A binder for this site on a bacterial MAE-28990/MAE-18760-like HEPN domain-containing protein has a mixed surface to cover. The target's helices expose greasy side chains right beside acids and amides, and burying a polar group without a partner is costly. All structures and binding effects described here are predicted by computer, and none has been measured.

Target sequence: MSNLQSLLCCELDALQSKMYKCKTVHLRYSMLPEHRHFLLRQSILGIYAEWEGFLKKSVALYLQEINKERVPFSNLHDHYISYQTDNVAKFKSPKTDFGTITKLSRNLFDMYRGHVVFSTAVNTESNANLKVTNTILKKLCLKCLSSEYETPLNKLLKFRNSIAHGDEGIPVKQSDVDDFTLLVQDLATDLVLSVNEGFQDKVYLTHNIAL

Starting design: SDEEERAIVRKGFSVLREAKELVDDDDDDDEEVDEELEKSIEKLEQVVDLVSPEKFYNAILAFLFFLVIIDQLPSTPRKDEMKARIRKLLEKVR

Predicted structure:
Amino acid sequence: MSNLQSLLCCELDALQSKMYKCKTVHLRYSMLPEHRHFLLRQSILGIYAEWEGFLKKSVALYLQEINKERVPFSNLHDHYISYQTDNVAKFKSPKTDFGTITKLSRNLFDMYRGHVVFSTAVNTESNANLKVTNTILKKLCLKCLSSEYETPLNKLLKFRNSIAHGDEGIPVKQSDVDDFTLLVQDLATDLVLSVNEGFQDKVYLTHNIAL
Amino acid sequence: SDEEERAIVRKGFSVLREAKELVDDDDDDDEEVDEELEKSIEKLEQVVDLVSPEKFYNAILAFLFFLVIIDQLPSTPRKDEMKARIRKLLEKVR
């Protein structure tokens, strides 16, 4: 049993507790209808925030546990070399002077001779839709989440954007909160399975190591 | 197939989600909680043989999560017995 499995179980437990609170608080207390409408709308913001945080944390824990293995760059799968290089080199700069290129080249050379240390900061651009999620997973050779999540997750994001901008055009019902909490619980489960499978199958290593 | 086994494990996590919700409900009767947790174990015992050895890590994750759920309840002999049953399942997939 790995430390990653225990850490993922703790994160899943915390997420499920939060989703249960989000869907039940309106049922446990007597309140005015307008207060219930306000709380239902606020629950949408909380549901999305928990999903985005869970995605970032699960991938961060994955990379953190890989870092503990002190994997030499020569043993990494090519995608993981590219992942680290892109983070360090910021190849998006079109005009870089020769002095900067020289320093960067030496830093990359020295890095590749050692062991990898991945940054655990994961950027979802405050927009953790299925495309962003699966882009992160593909870069790390992790099994993507089902395309069936695309439409309902886009709906959650639309509700979040509308409510965050004060738009009163989308009413929120208890059934919306129930559906979105179930969606996030299903997404979280599948993500944990993908992350755990990737770690246990050592997808971050080049396949030639097994030979 | 990989998708069939992942579907089996997902079903196990659906059972665990329902068990976690029961544990999170402060109004539930302790005896009702124990009965539903025991039913959850029975479901896990029934499906453990459906997971192939190369995917045992998925079953291990589910069993660990169940232990996390039980540990949130006060310790009793009945809950200790449930934990022992789960540890026995963990031995089957090692």

The binder meets the site mainly with its first and third helices. Each round alters the running best, initially the starting design, and is compared with it.

## Round 1: Ile60→Val

The binder's Ile60, in helix 3, rests against target Met1. Shortening it to valine is predicted to weaken binding greatly, so isoleucine stays. No reliable binding position emerges, and such a small contact does not readily explain the loss.

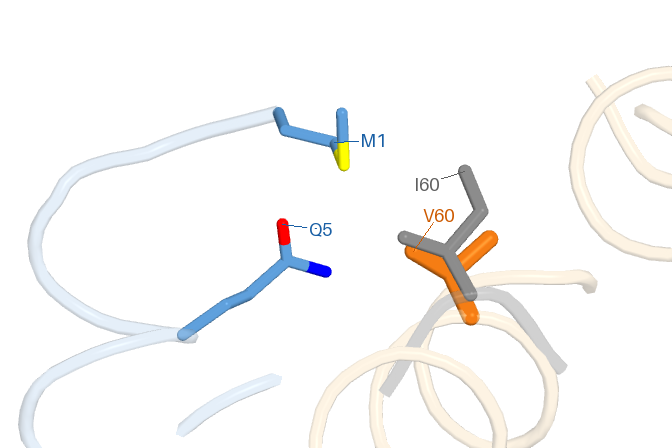
Ile60→Val overlaid on the earlier pose near target Met1 and Gln5, with the old side chain gray, the new one orange and target residues blue. Here and below, any dashes link polar atoms that lie close in one sampled model; some don't hold up in repeat predictions, and the text doesn't count them.

## Round 2: Phe65→Asn

Phe65, in binder helix 3, lies across target Cys9, Leu12, Asp13 and Gln16. With asparagine, computed binding drops sharply, and the change is discarded. The binder's placement becomes uncertain, probably because a small amide cannot cover this patch as a ring does.

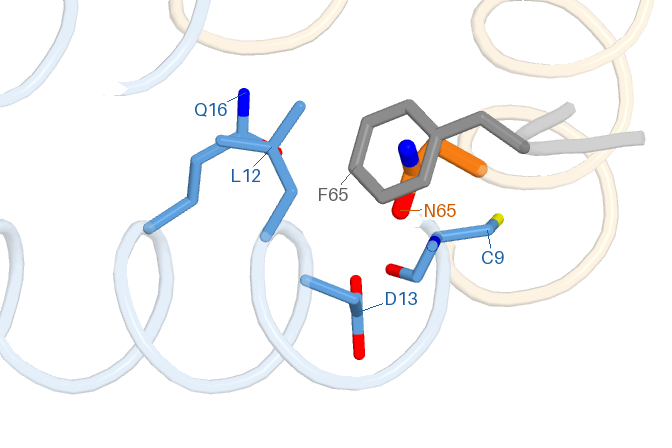
Phe65→Asn with target Cys9, Leu12, Asp13 and Gln16.

## Round 3: Leu61→Glu

One turn earlier, binder Leu61 nestles among target Gln5, Cys9, Val192 and Asn196. Glutamate is predicted to weaken binding severely and is not kept. No dependable complex forms in the model, plausibly because a charge would be buried with nothing to balance it.

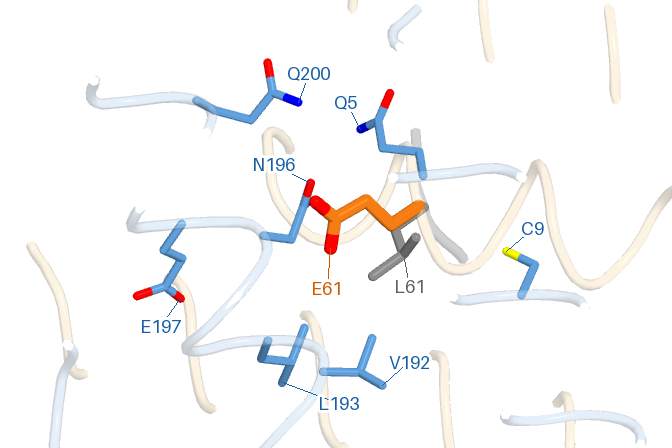
Leu61→Glu overlaid on the earlier pose, with target residues including Gln5, Cys9, Val192 and Asn196.

## Round 4: Arg17→Pro

Arg17, in binder helix 1, contacts target Gln16 and Gln185 and forms a salt bridge with Asp186. Computed binding falls steeply with proline, so arginine remains. The pose is no longer well defined. Losing the long, positive side chain may be enough, and proline also tends to disrupt helices.

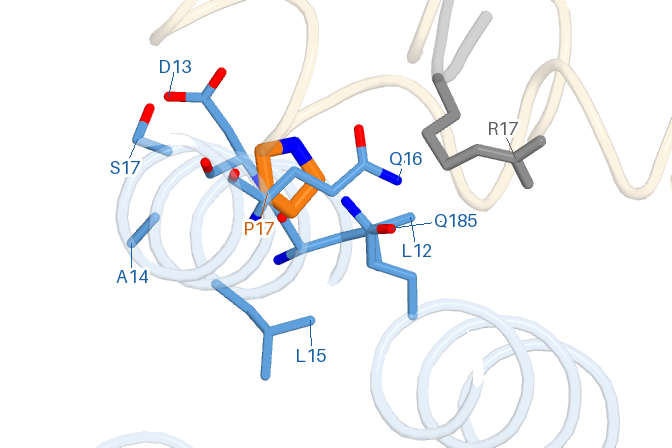
Arg17→Pro overlaid on the earlier pose, near target Gln16 and Gln185.

## Round 5: Phe13→Trp

The binder's Phe13, also in helix 1, sits on target Leu12 and Thr189. Tryptophan brings a large predicted loss of binding and is rejected. The binder shifts, Trp13 finds no lasting partner, and binder Arg6 loses its hold on target Asp190, Leu193 and Ser194. The larger ring probably does not fit.

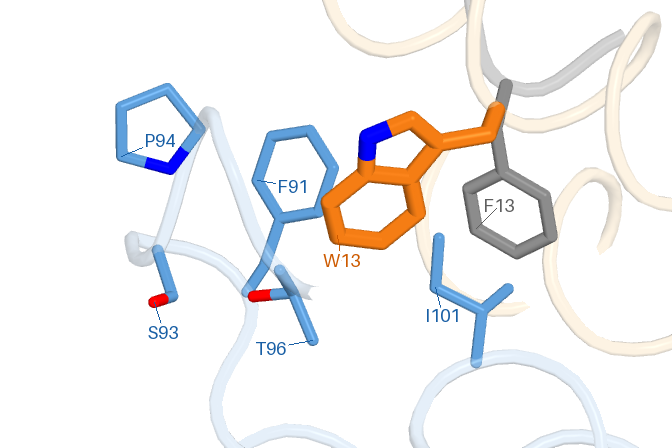
Phe13→Trp with the old binder overlaid on the new pose, near target Phe91, Ser93 and Pro94.

## Round 6: Glu3→Ala + Glu21→Ala + Asp24→His + Phe65→Thr

In binder helix 1, Glu3 grazes target Lys143, Glu21 pairs with Lys23, Asp24 hydrogen-bonds to Ser17, and the latter two touch Tyr20. Binder Phe65 covers the patch around target Leu12. Together the changes send computed binding far down, and none is retained. The binder has no trustworthy placement. Losing the ring at 65 could contribute, as round 2 suggests, but the effects cannot be separated.

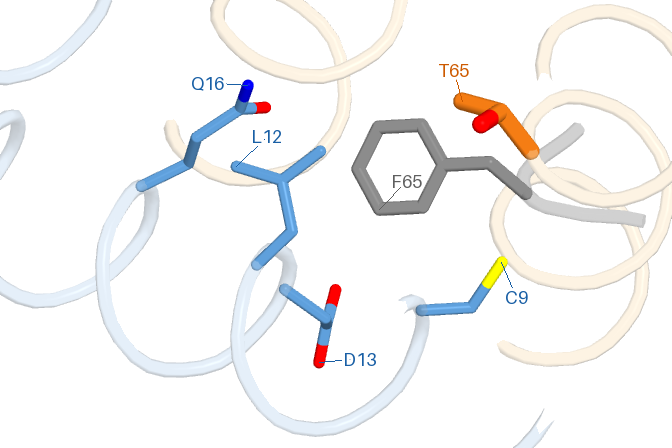
Phe65→Thr overlaid on the earlier pose, with target Cys9, Leu12, Asp13 and Gln16.

## Round 7: Leu64→Arg

Leu64, in binder helix 3, touches only target Met1. Arginine is predicted to strengthen binding, and this variant becomes the running best. Arg64 lies along target Gln5 and hydrogen-bonds to Ser6 and the backbone of Ser2. Its long chain and polar tip likely suit this edge of the site, where leucine could offer no side-chain hydrogen bonds.

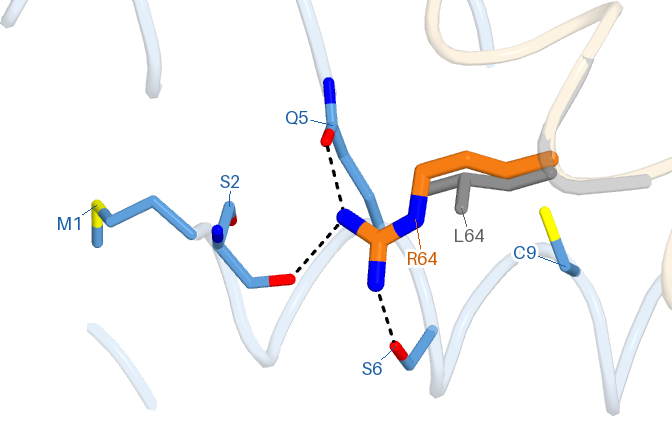
Leu64→Arg with target Met1, Ser2, Gln5, Ser6 and Cys9.

## Round 8: Val68→Ile

A turn further along, binder Val68 leans on target Asp13. Isoleucine leaves computed binding about level, so valine stays. Ile68 also reaches target Cys9 and Cys10, a reminder that extra contact need not bring a predicted gain.

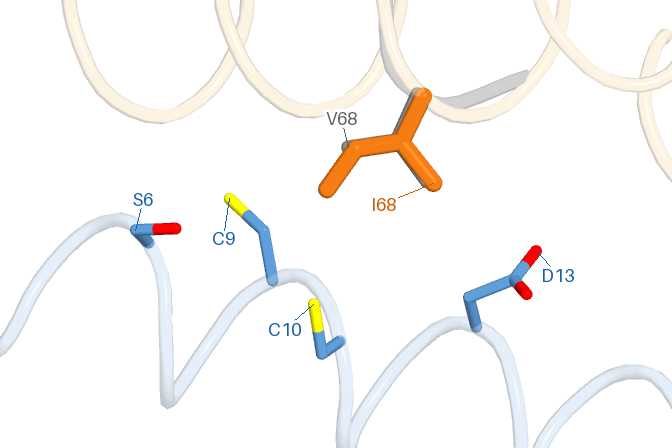
Val68→Ile with target Ser6, Cys9, Cys10 and Asp13.

## Round 9: Asp71→Asn

Asp71, in binder helix 3, makes no persistent contact with the target. Asparagine is predicted to weaken binding greatly, and the change is dropped. The variant cannot be placed with confidence, a result the interface contacts do not explain.

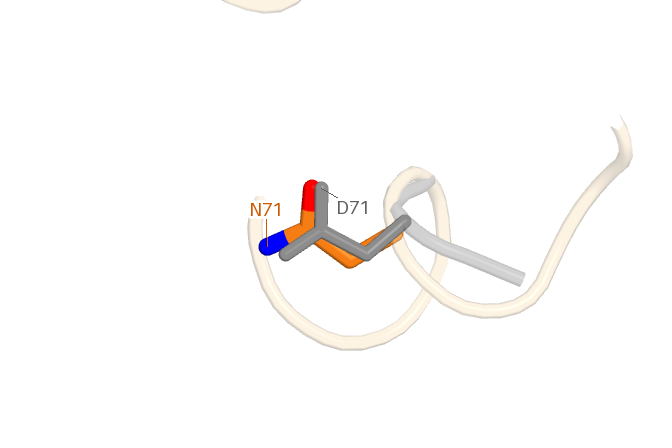
Asp71→Asn overlaid on the earlier pose, with no target residue close enough to draw.

## Round 10: Arg17→Asn

Binder Arg17 reaches past target Gln16 and Gln185 to pair with Asp186. With asparagine, computed binding plunges, so arginine is retained. The pose is again uncertain. Asparagine and proline both lack arginine's reach and charge, suggesting that these matter beyond any helix disruption.

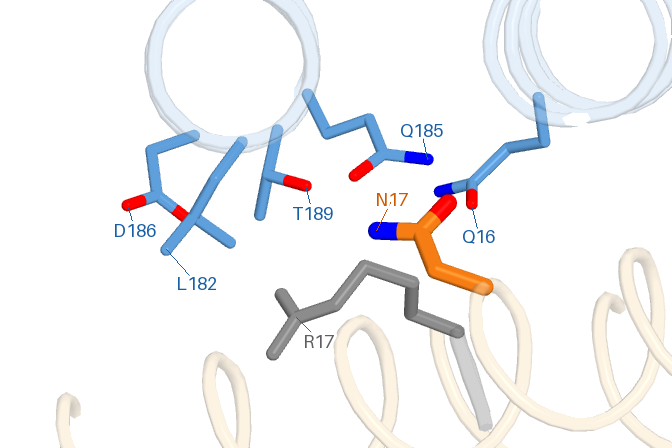
Arg17→Asn overlaid on the earlier pose, with target residues including Gln16, Gln185 and Asp186.

## Round 11: Arg10→Asn + Lys20→Leu + Glu21→Tyr + Phe65→Leu

Binder Arg10, Lys20 and Glu21, all in helix 1, form salt bridges with target Asp190, Asp13 and Lys23, respectively, while Phe65 packs around target Leu12. The combination is predicted to weaken binding severely and is set aside. No convincing pose remains. Removing charge pairs and a ring together is a likely cause, though no single change can be blamed.

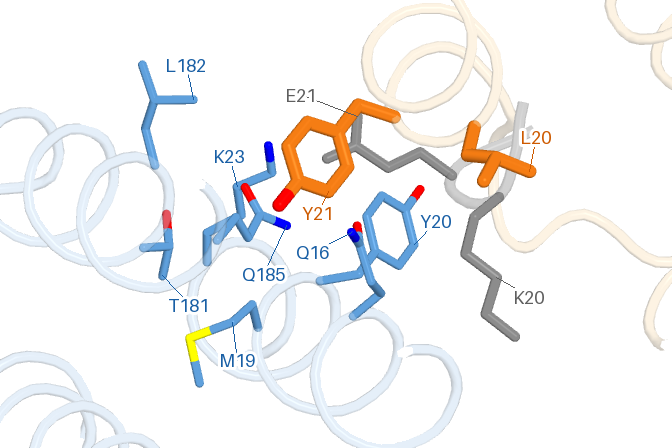
Lys20→Leu + Glu21→Tyr overlaid on the earlier pose, near target Gln16, Tyr20 and Lys23.

## Round 12: Asn58→Tyr

Asn58, in binder helix 3, touches target Leu193 and hydrogen-bonds to Glu197. Computed binding goes far down with tyrosine, so asparagine stays. Tyr58 keeps both partners, but binder Tyr57 loses its backbone hydrogen bond to target Asn196 and its packing against Asp201. Binder Asp24 also releases target Ser17, and binder Asp2 comes near the like-charged target Glu197. The bulky ring may nudge the whole interface out of alignment.

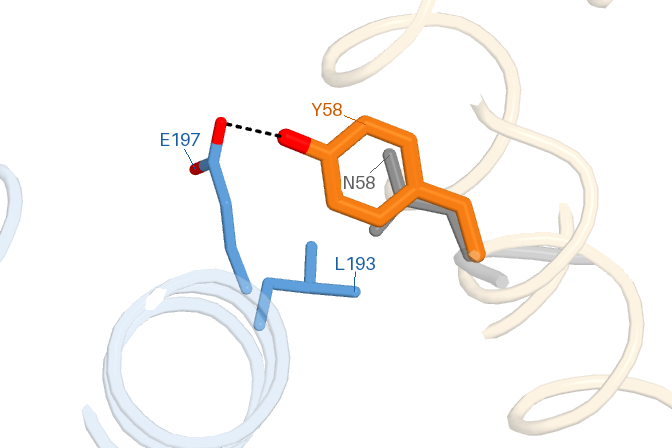
Asn58→Tyr with target Leu193 and Glu197.

## Round 13: Arg6→Lys

Arg6, in binder helix 1, touches target Leu193 and the like-charged Lys143, hydrogen-bonds to Ser194 and the Asp190 backbone, and pairs with Glu197. Lysine causes a large drop in predicted binding and is not adopted. The binder's position becomes unclear. Charge alone seems insufficient, perhaps because arginine's broad tip can serve several partners at once.

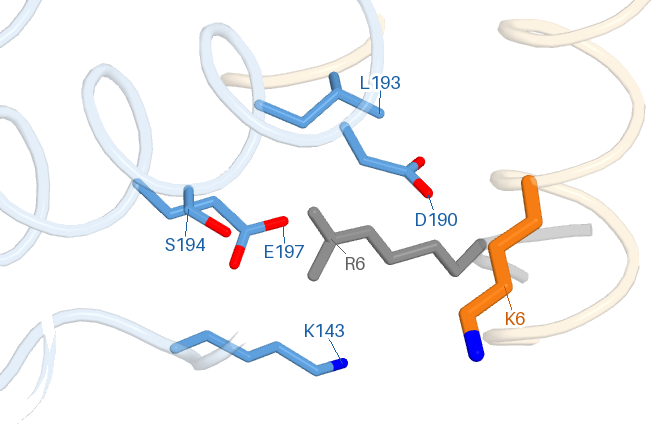
Arg6→Lys overlaid on the earlier pose, with target Lys143, Asp190, Leu193, Ser194 and Glu197.

## Round 14: Lys20→Asn

Binder Lys20 forms a salt bridge with target Asp13 and a hydrogen bond with Ser17. Asparagine is predicted to weaken binding sharply, so lysine remains. The model finds no reliable arrangement. Like the leucine in round 11, asparagine is shorter and neutral, and probably cannot replace the charge pair.

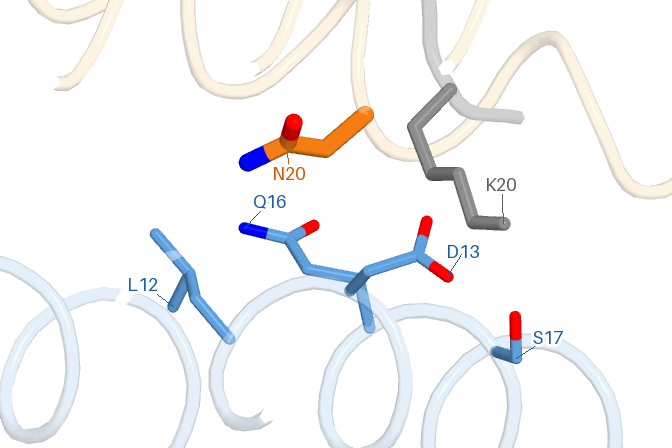
Lys20→Asn overlaid on the earlier pose, with target Leu12, Asp13, Gln16 and Ser17.

## Round 15: Glu36→Met + Ile41→Val + Tyr57→Ser + Phe65→Trp

Glu36 and Ile41, in binder helix 2, have no regular target partners. In helix 3, Tyr57 touches target Glu197, Gln200 and Asp201 and bonds through its backbone to Asn196, while Phe65 covers target Cys9, Leu12, Asp13 and Gln16. Computed binding goes up, and all four changes join Arg64 in the running best.

Trp65 covers the same patch and adds a hydrogen bond to target Asp13. Ser57 gives up target Glu197 and Asp201 but touches Gln200 and makes backbone hydrogen bonds to Gln5 and Asn196. Met36 and Val41 still make no steady contact. Elsewhere, binder Arg17 gains hydrogen bonds to target Thr189 and the Gln185 backbone, and binder Glu21 gains one to target Gln16. Tryptophan's pairing of a broad ring with a donor group may help, but the credit belongs to the set.

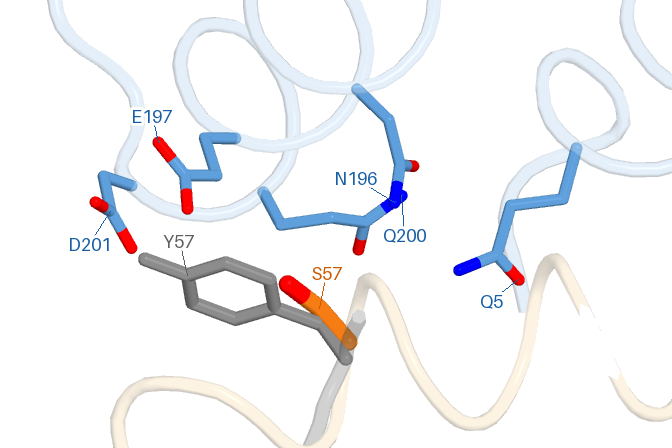
Tyr57→Ser with target Gln5, Asn196, Glu197, Gln200 and Asp201.

## Round 16: Ser57→Thr

Binder Ser57 touches target Gln200, and its backbone bonds to Gln5 and Asn196. Predicted binding is essentially unchanged with threonine, so serine is kept. Thr57 adds a hydrogen bond to target Asn196 but loses the one to Gln5, and binder Val9 leaves target Leu193. These differences may roughly cancel.

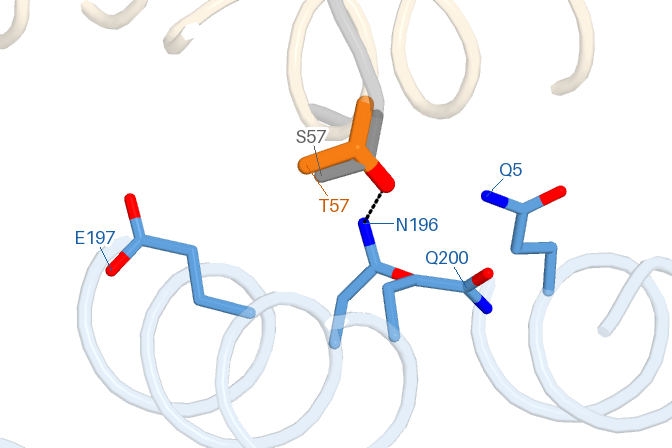
Ser57→Thr with target Gln5, Asn196, Glu197 and Gln200.

## What this target wants

The best design overall comes from round 15 and carries Glu36→Met + Ile41→Val + Tyr57→Ser + Leu64→Arg + Phe65→Trp. It has a confidently modelled interface and is predicted to bind more strongly than the starting design.

Final design: SDEEERAIVRKGFSVLREAKELVDDDDDDDEEVDEMLEKSVEKLEQVVDLVSPEKFSNAILAFRWFLVIIDQLPSTPRKDEMKARIRKLLEKVR

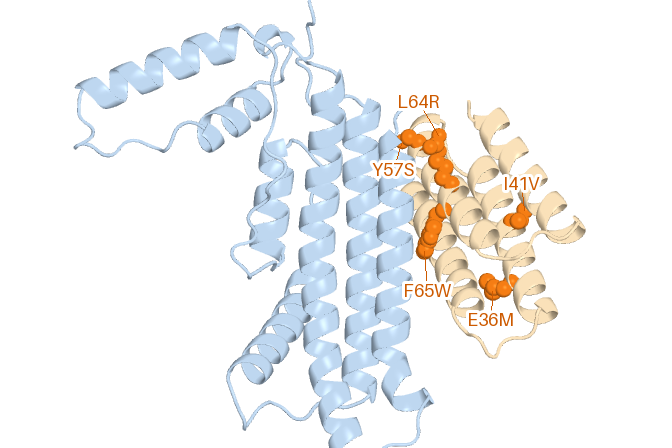
The final complex, with the target pale blue, the binder pale orange and side chains that differ from the start as orange spheres.

The predictions favor a nonpolar center: binder Phe13 on target Leu12 and Thr189, binder Leu61 against target Cys9 and Val192, and an aromatic ring at binder position 65. Around it, they favor long, positive side chains: binder Arg17 for target Asp186, Lys20 for target Asp13, Arg6 near target Asp190 and Glu197, and Arg64 for hydrogen bonds near the target's N-terminus. Binder Arg10 and Glu21 also supply salt bridges, though neither was tested alone.

Binder position 57 accepts serine or threonine, and 68 valine or isoleucine. The predictions argue against larger side chains at binder positions 13 and 58, an acid at 61, a small polar residue at 65, and short neutral ones at 17 and 20. Even conservative swaps at Arg6, Ile60 and Asp71 carry large computed losses, so chemical similarity alone is a poor guide here.